The target is an antibiotic biosynthesis monooxygenase from Chloroflexota.

Target sequence: MLDRHVRVVARIIAQPDAIDEVRSVLIDLIEPTRQESGCVAYEVLQADDRPAQFVVLEIWATRTDFQQHMESDHFNRAADRLAKVVAETPSILSYTDIS

Starting antibody Fv, with each chain numbered sequentially: VH: EVQLVESGGGLVQPGGSLRLSCAASGFTSSDLIDHWVRQAPGKGLEWVAYINPDDGTTSYADSVKGRFTISADTSKNTAYLQMNSLRAEDTAVYYCARSEFLRASGIQYWGQGTLVTVSS VL: DIQMTQSPSSLSASVGDRVTITCRASQSIYGPVAWYQQKPGKAPKLLIYSSLFDQSGVPSRFSGSRSGTDFTLTISSLQPEDFATYYCQQSRRGIFTFGQGTKVEIK

This is the structural model for those sequences.
Amino acid sequence: MLDRHVRVVARIIAQPDAIDEVRSVLIDLIEPTRQESGCVAYEVLQADDRPAQFVVLEIWATRTDFQQHMESDHFNRAADRLAKVVAETPSILSYTDIS
Amino acid sequence: EVQLVESGGGLVQPGGSLRLSCAASGFTSSDLIDHWVRQAPGKGLEWVAYINPDDGTTSYADSVKGRFTISADTSKNTAYLQMNSLRAEDTAVYYCARSEFLRASGIQYWGQGTLVTVSS
Amino acid sequence: DIQMTQSPSSLSASVGDRVTITCRASQSIYGPVAWYQQKPGKAPKLLIYSSLFDQSGVPSRFSGSRSGTDFTLTISSLQPEDFATYYCQQSRRGIFTFGQGTKVEIK
Repeated sequence: MLDRHVRVVARIIAQPDAIDEVRSVLIDLIEPTRQESGCVAYEVLQADDRPAQFVVLEIWATRTDFQQHMESDHFNRAADRLAKVVAETPSILSYTDIS
Repeated sequence: EVQLVESGGGLVQPGGSLRLSCAASGFTSSDLIDHWVRQAPGKGLEWVAYINPDDGTTSYADSVKGRFTISADTSKNTAYLQMNSLRAEDTAVYYCARSEFLRASGIQYWGQGTLVTVSS
Repeated sequence: DIQMTQSPSSLSASVGDRVTITCRASQSIYGPVAWYQQKPGKAPKLLIYSSLFDQSGVPSRFSGSRSGTDFTLTISSLQPEDFATYYCQQSRRGIFTFGQGTKVEIK
């Protein structure tokens, strides 16, 4: 059976003095992203012991839906804000459910 | 050593049909979107179509809707452009290209192009 | 449908010059806007596709910025290999649109 959902994990590391800004950007993304018709799940996590590290857990109905998310105004506004305050280029990878 | 190689270009009369192929090799990821982009002689780039081979989703420029069909055969790692009802303004170098769906809409990989000439 | 209008259509510059190319969207958009370099007889090459994602393999002298509906490619110190035609490109709702191009020539 083919898994048709696209599972994406993004890892974002804030500059040490920009943790609050990164958190604010990611929070602002949540509601507009969840309203996209292809968004099945969208959750933002902050690491307990390393507060500069954030993870976004995403499930999209299709790869085209995720590509269109990357084209959205809300994503690109967030990308512009993050580019100034991340310590490194975010890691965005897709995953297969092996359970 | 990723590579995209177009084939199938040539001379065709107005109203005729032509099928372009794009053979891909060296790609290890299945996260790729197939595009066709054309460039008329001495002119700029014009995007034509894409297909996401994973889900079969397609999109077309208004200038080619209803006349061109993009398709892909993932078992052959090959994309196709069926061009029907060709017009003189379809004369161009046709590039096949690939973008990564995880990395914004930038089109990272390009073939060398194949020339299509539509002339009486 | 969003049109992308580039200016200037051509420019002449010397090695070492700072070069700026502007692409204007017909409507307010927040990207993505990609930039491509094309040399005669060759396929386009992607230079910049997002302020967030790394421009791996692209010299640091190339940078992009946005102000309102204007998207700008800047080459901070022009090199001999930078003489080419440059295109901007955006996408929305599955439609990709290129600007008409800017030719950068040796002065």

All structures here, and whether each change helps or harms binding, are computed predictions that no measurement has confirmed.

The first variant makes two swaps in the starting design, light G31S and light S51R, and is predicted to weaken binding. Light S51 hydrogen-bonds to target D80. Arginine could in principle pair with that acid, but here it loses the bond and only grazes target A83. Light position 31 keeps the same faint contacts, so the missing bond is the likelier cause. The starting design remains the parent, on which the next variant is built.

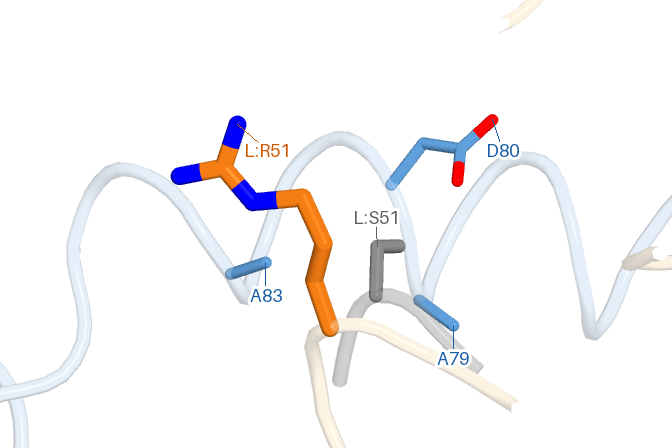
Light S51R, with the old side chain in gray, the new one in orange, and target A79, D80 and A83 in blue. Each close-up shows one of several predicted models, with close polar atoms joined by dashes; a bond that most other predictions lack is treated as absent in the text.

Light Y30R with light S91D gives a large predicted loss. In the parent, light Y30 lies against target D73 and R77, and light S91 hydrogen-bonds to target E71. The variant cannot be placed reliably on the target, so its contacts are unknown. Repulsion is plausible, since the swaps would put arginine near arginine and aspartate near glutamate.

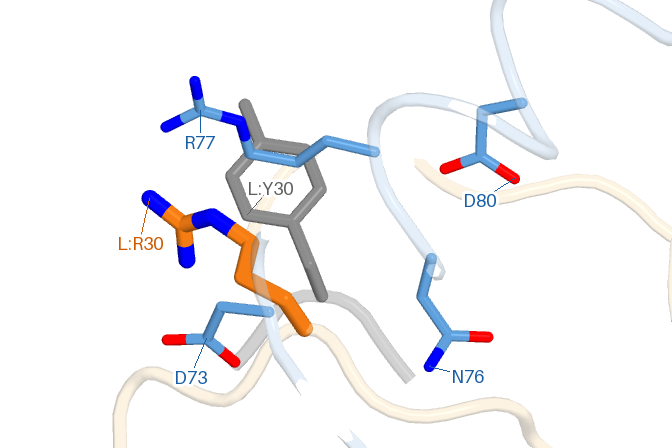
Light Y30R beside target D73, N76, R77 and D80.

With heavy L102E and light S91F, predicted affinity decreases sharply. Heavy L102 nestles against target F66, I92, L93 and S94. Glutamate adds hydrogen bonds to target S94, but leaves F66 and brings a charge to a largely hydrophobic patch. Light F91 still touches target E71 but cannot hydrogen-bond through its side chain. Either mismatch could contribute.

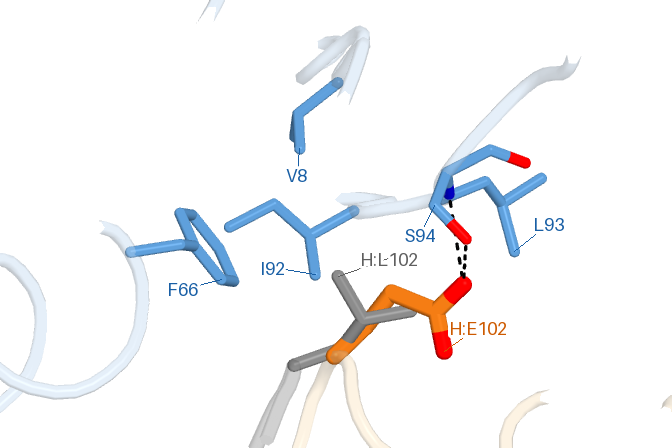
Heavy L102E with target V8, F66, I92, L93 and S94.

Pairing light G31D with light G94Q is predicted to diminish binding greatly. Both glycines make only faint contact in the parent. The new aspartate sits close to target D73, where the two negative charges probably repel, while the glutamine merely brushes target T64, Q67, Q68 and E71. Backbone hydrogen bonds from light Y30 to target D73 and from heavy S30 to target R63 also disappear.

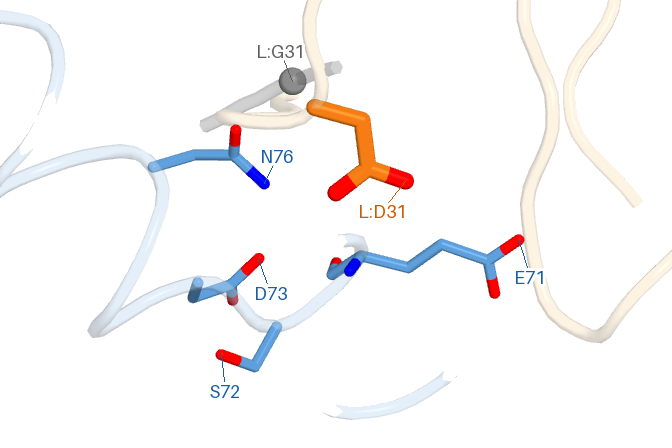
Light G31D next to target E71, S72, D73 and N76.

The variant carrying heavy I33S and light S91H is expected to be a weaker binder. Histidine keeps serine's hydrogen bond to target E71, and heavy position 33 stays at the fringe of target Q67, so the direct contacts do not explain the result. Elsewhere the changes are mixed: heavy Y50 gains a hydrogen bond to target Q67, for example, while light Y30 loses its backbone bond to target D73.

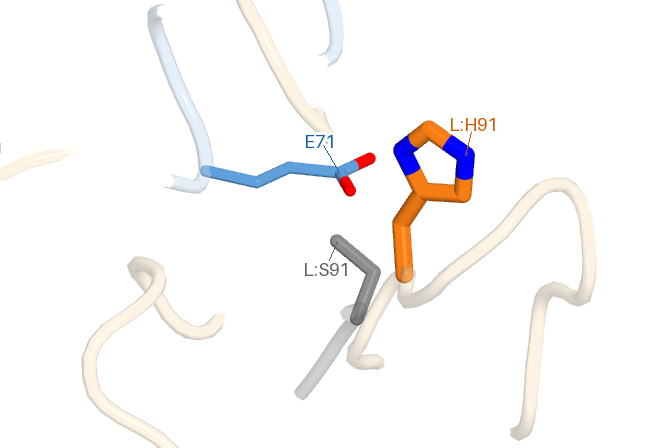
Light S91H and target E71.

Light L52I and light R92K together leave predicted affinity about the same. Isoleucine retains leucine's contacts with target A79, A83 and P90, though not L82, and lysine preserves the salt bridge to target D73. Each swap conserves the chemistry of its site, which probably explains the tolerance. Neither is carried forward.

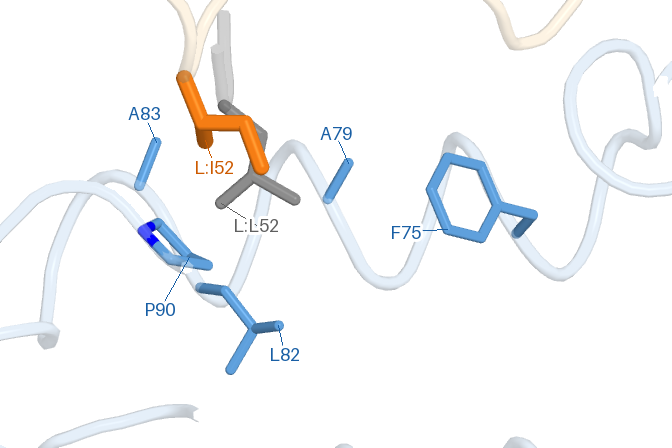
Light L52I among target F75, A79, L82, A83 and P90.

Heavy F101Y plus heavy L102Y brings a predicted loss. At heavy position 101, tyrosine meets target V6, R63 and F66 just as phenylalanine does. At heavy position 102 it keeps only target F66, giving up the strand residues I92, L93 and S94. A broad, rigid ring may fit this patch less well than a branched leucine.

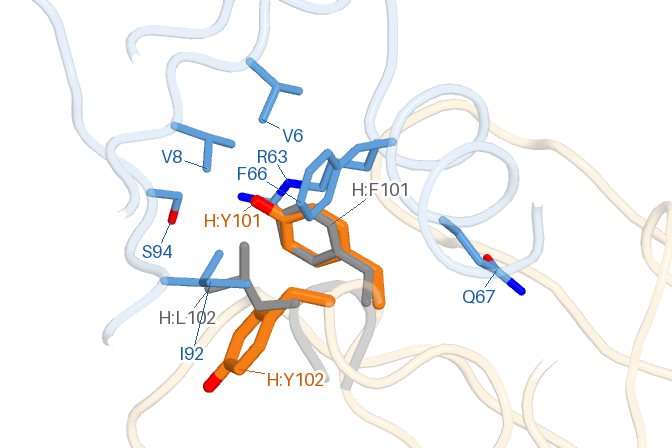
Heavy F101Y and L102Y with target V6, V8, R63, F66, Q67, I92 and S94.

Next, heavy S99H and heavy L102Q are predicted to diminish binding. Heavy S99 has no lasting contact with the target, and histidine only just reaches target Q67. Of leucine's partners on the target, glutamine retains I92 alone. As with glutamate and tyrosine, the replacement covers less of the patch, suggesting that both the shape and the nonpolar character of leucine matter.

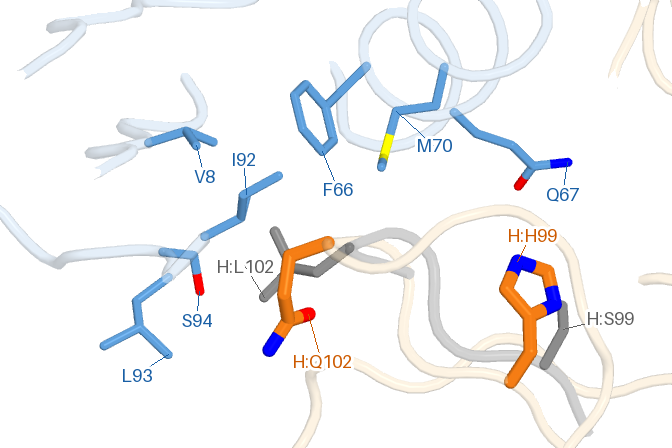
Heavy L102Q and S99H with target V8, F66, Q67, M70, I92, L93 and S94.

With heavy T57H and light R93N, predicted affinity increases. Histidine rests against target T64 as threonine does, and asparagine skims target Q68 and E71 where arginine skims only E71. Heavy I33 also settles against target Q67. These modest differences do not clearly explain the result, and neither swap can be credited alone. This variant becomes the parent.

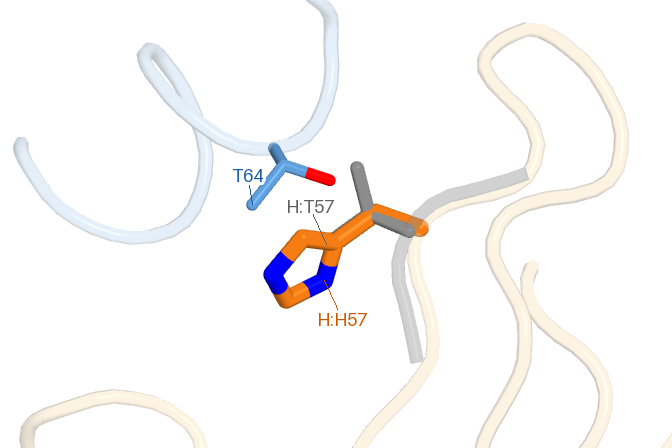
Heavy T57H beside target T64.

On the new parent, heavy D55E and light R92K are predicted to weaken binding. Heavy D55 touches target T62 and hydrogen-bonds to target T64. The longer glutamate keeps bonding to target T64, but leaves T62 and reaches the backbone of R63. Lysine again maintains the salt bridge to target D73. The altered reach of the acid may carry a cost, though the contacts show no obvious defect.

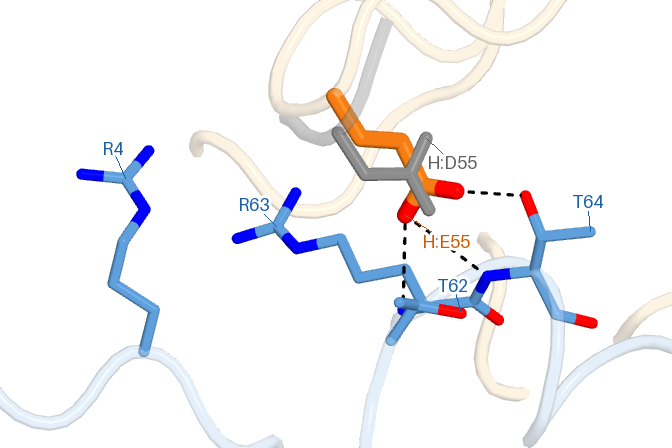
Heavy D55E near target R4, T62, R63 and T64.

Combining heavy A104P with light Y30V is predicted to boost binding. Where alanine hardly reaches target M70, proline sits against both Q67 and M70, and its ring may also stiffen CDR-H3. Valine at light position 30 keeps contact with target D73 and R77 and adds N76, although the backbone hydrogen bond to D73 goes. Among the other shifts, heavy N52 gains a hydrogen bond to target R63 as heavy S30 loses one, and light L52 gains a backbone bond to target T89. Closer packing against the target's helices is a plausible reason, but the two contributions cannot be separated. Both swaps join the parent.

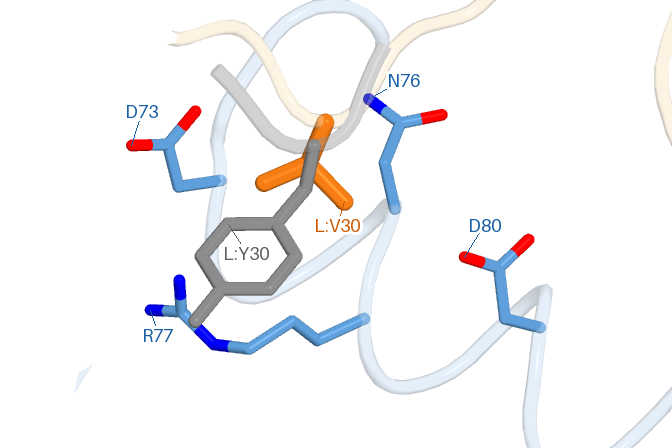
Light Y30V with target D73, N76, R77 and D80.

A variant with heavy I33Y and light V30R is expected to be a much weaker binder. Arginine still touches target D73, but gives up valine's packing against N76 and R77 and brings its positive charge close to that of R77. The tyrosine, like the isoleucine before it, makes only glancing contact. Repulsion probably contributes, and heavy P104 also loses its hold on target M70.

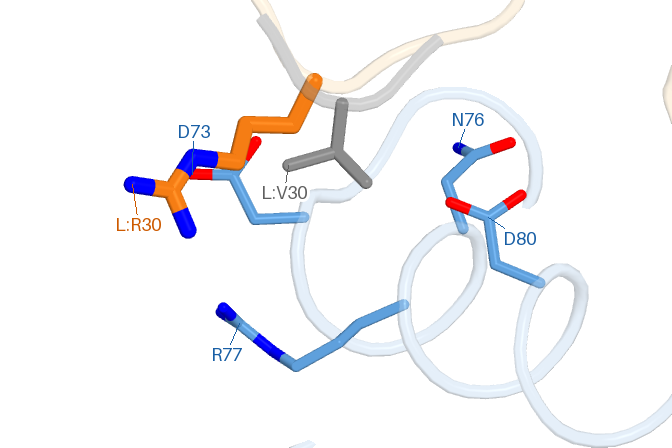
Light V30R beside target D73, N76, R77 and D80.

Heavy N52L with light R92K makes little difference to predicted binding. Leucine gives up asparagine's hydrogen bond to target R63 but lies against R63 and T64, while heavy P53 picks up a backbone bond to target R63, perhaps compensating. Lysine keeps the salt bridge to target D73 and loses arginine's bond to the backbone of target E71. The parent is retained.

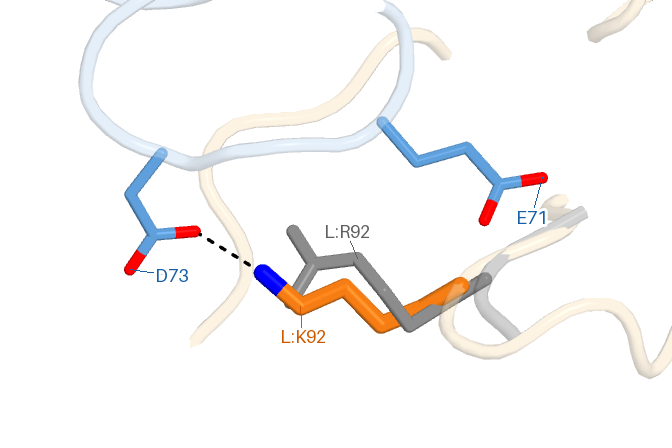
Light R92K with target E71 and D73.

Predicted affinity decreases steeply with heavy D34I and light V30R. Arginine again trades part of valine's packing for a like charge near target R77. Neither aspartate nor isoleucine at heavy position 34 makes sustained contact with the target, so any effect of that swap is probably indirect, perhaps through the shape of the loop.

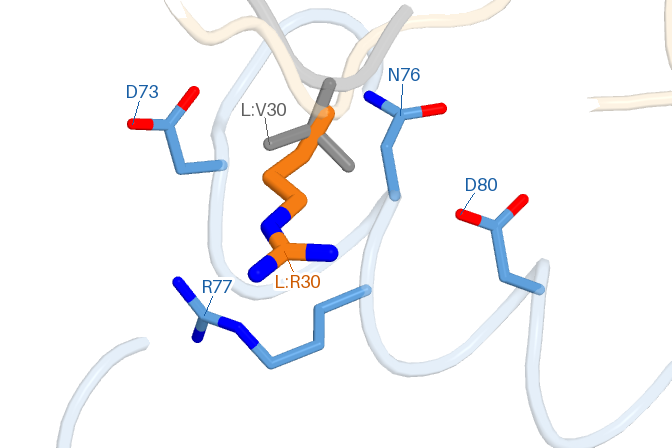
Light V30R and the surrounding target residues D73, N76, R77 and D80.

Heavy N52L and heavy D55E together are predicted to leave binding essentially unchanged. Leucine stays against target R63 without asparagine's hydrogen bond. In this parent heavy D55 only grazes the target, whereas glutamate leans on target R63 and bonds to the backbone of T64. The changes may offset each other, and glutamate has fewer existing contacts to disturb than in the earlier parent. Neither swap is kept.

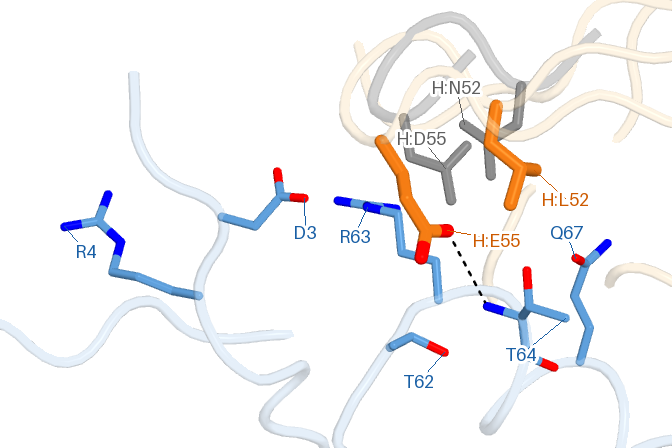
Heavy N52L and D55E with target D3, R4, T62, R63, T64 and Q67.

Heavy D55E alongside light V30R yields a predicted loss. Glutamate replaces aspartate's faint contacts with hydrogen bonds to target T64 and the backbone of target R63. Arginine, however, once more sits close to target R77 and lacks valine's contact with N76. Every variant with arginine at light position 30 fares worse, whatever the accompanying swap, which points to this charge clash without isolating it.

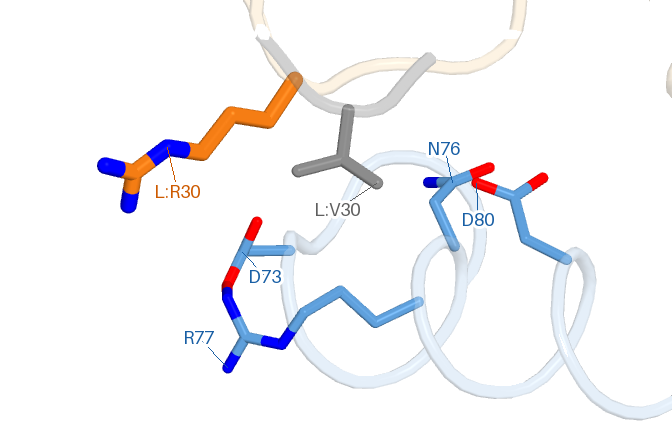
Light V30R shown against target D73, N76, R77 and D80.

The best design overall carries heavy T57H, heavy A104P, light Y30V and light R93N. It is expected to be a much stronger binder than the starting design, and its interface is modelled with confidence.

Final sequence: VH: EVQLVESGGGLVQPGGSLRLSCAASGFTSSDLIDHWVRQAPGKGLEWVAYINPDDGHTSYADSVKGRFTISADTSKNTAYLQMNSLRAEDTAVYYCARSEFLRPSGIQYWGQGTLVTVSS VL: DIQMTQSPSSLSASVGDRVTITCRASQSIVGPVAWYQQKPGKAPKLLIYSSLFDQSGVPSRFSGSRSGTDFTLTISSLQPEDFATYYCQQSRNGIFTFGQGTKVEIK

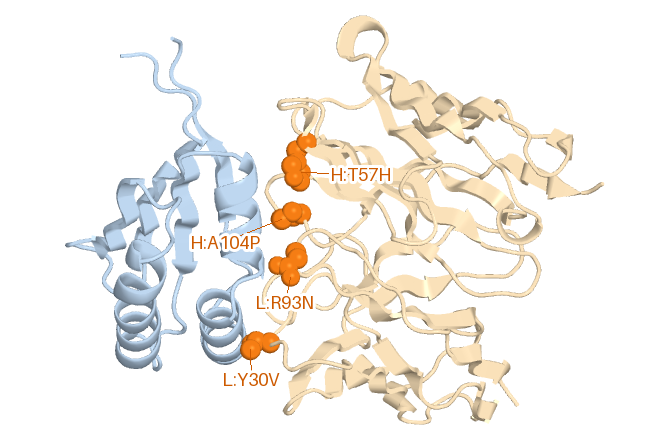
The whole final complex, with the target in pale blue, the binder in pale orange and the side chains that differ from the start as orange spheres.

Against this target, the predictions favor a well-fitted hydrophobic core. Heavy F101 supplies an aromatic ring against target V6, R63, F66 and Q67, while heavy L102 provides a branched, nonpolar side chain spanning target F66 and the strand from I92 to S94. Heavy P104 adds a compact ring against target Q67 and M70. Light L52 covers target A79, L82, A83 and P90, with isoleucine apparently tolerated, and light F53 meets target P90 and I92.

Around that core, they favor matched charges and hydrogen bonds. Acidic heavy D31 and D54 pair with target R63, and heavy D54 also with target R4. Light position 92 suits a positive charge, arginine or lysine, facing target D73. Light R66 forms a salt bridge with target D80, which also accepts a hydrogen bond from the small light S51. At light position 30, an uncharged residue such as valine suits the oppositely charged target D73 and R77. Heavy H57 and light N93 are favored as a pair, for reasons the contacts leave open.

The warnings are inferences, because every swap is tested with a partner. The predictions argue against arginine at light position 30 or 51, aspartate at light position 31, bulky or acidic replacements for light S91, and polar or large aromatic replacements for heavy L102. They favor side chains that add close packing while preserving the existing salt bridges and keeping like charges apart.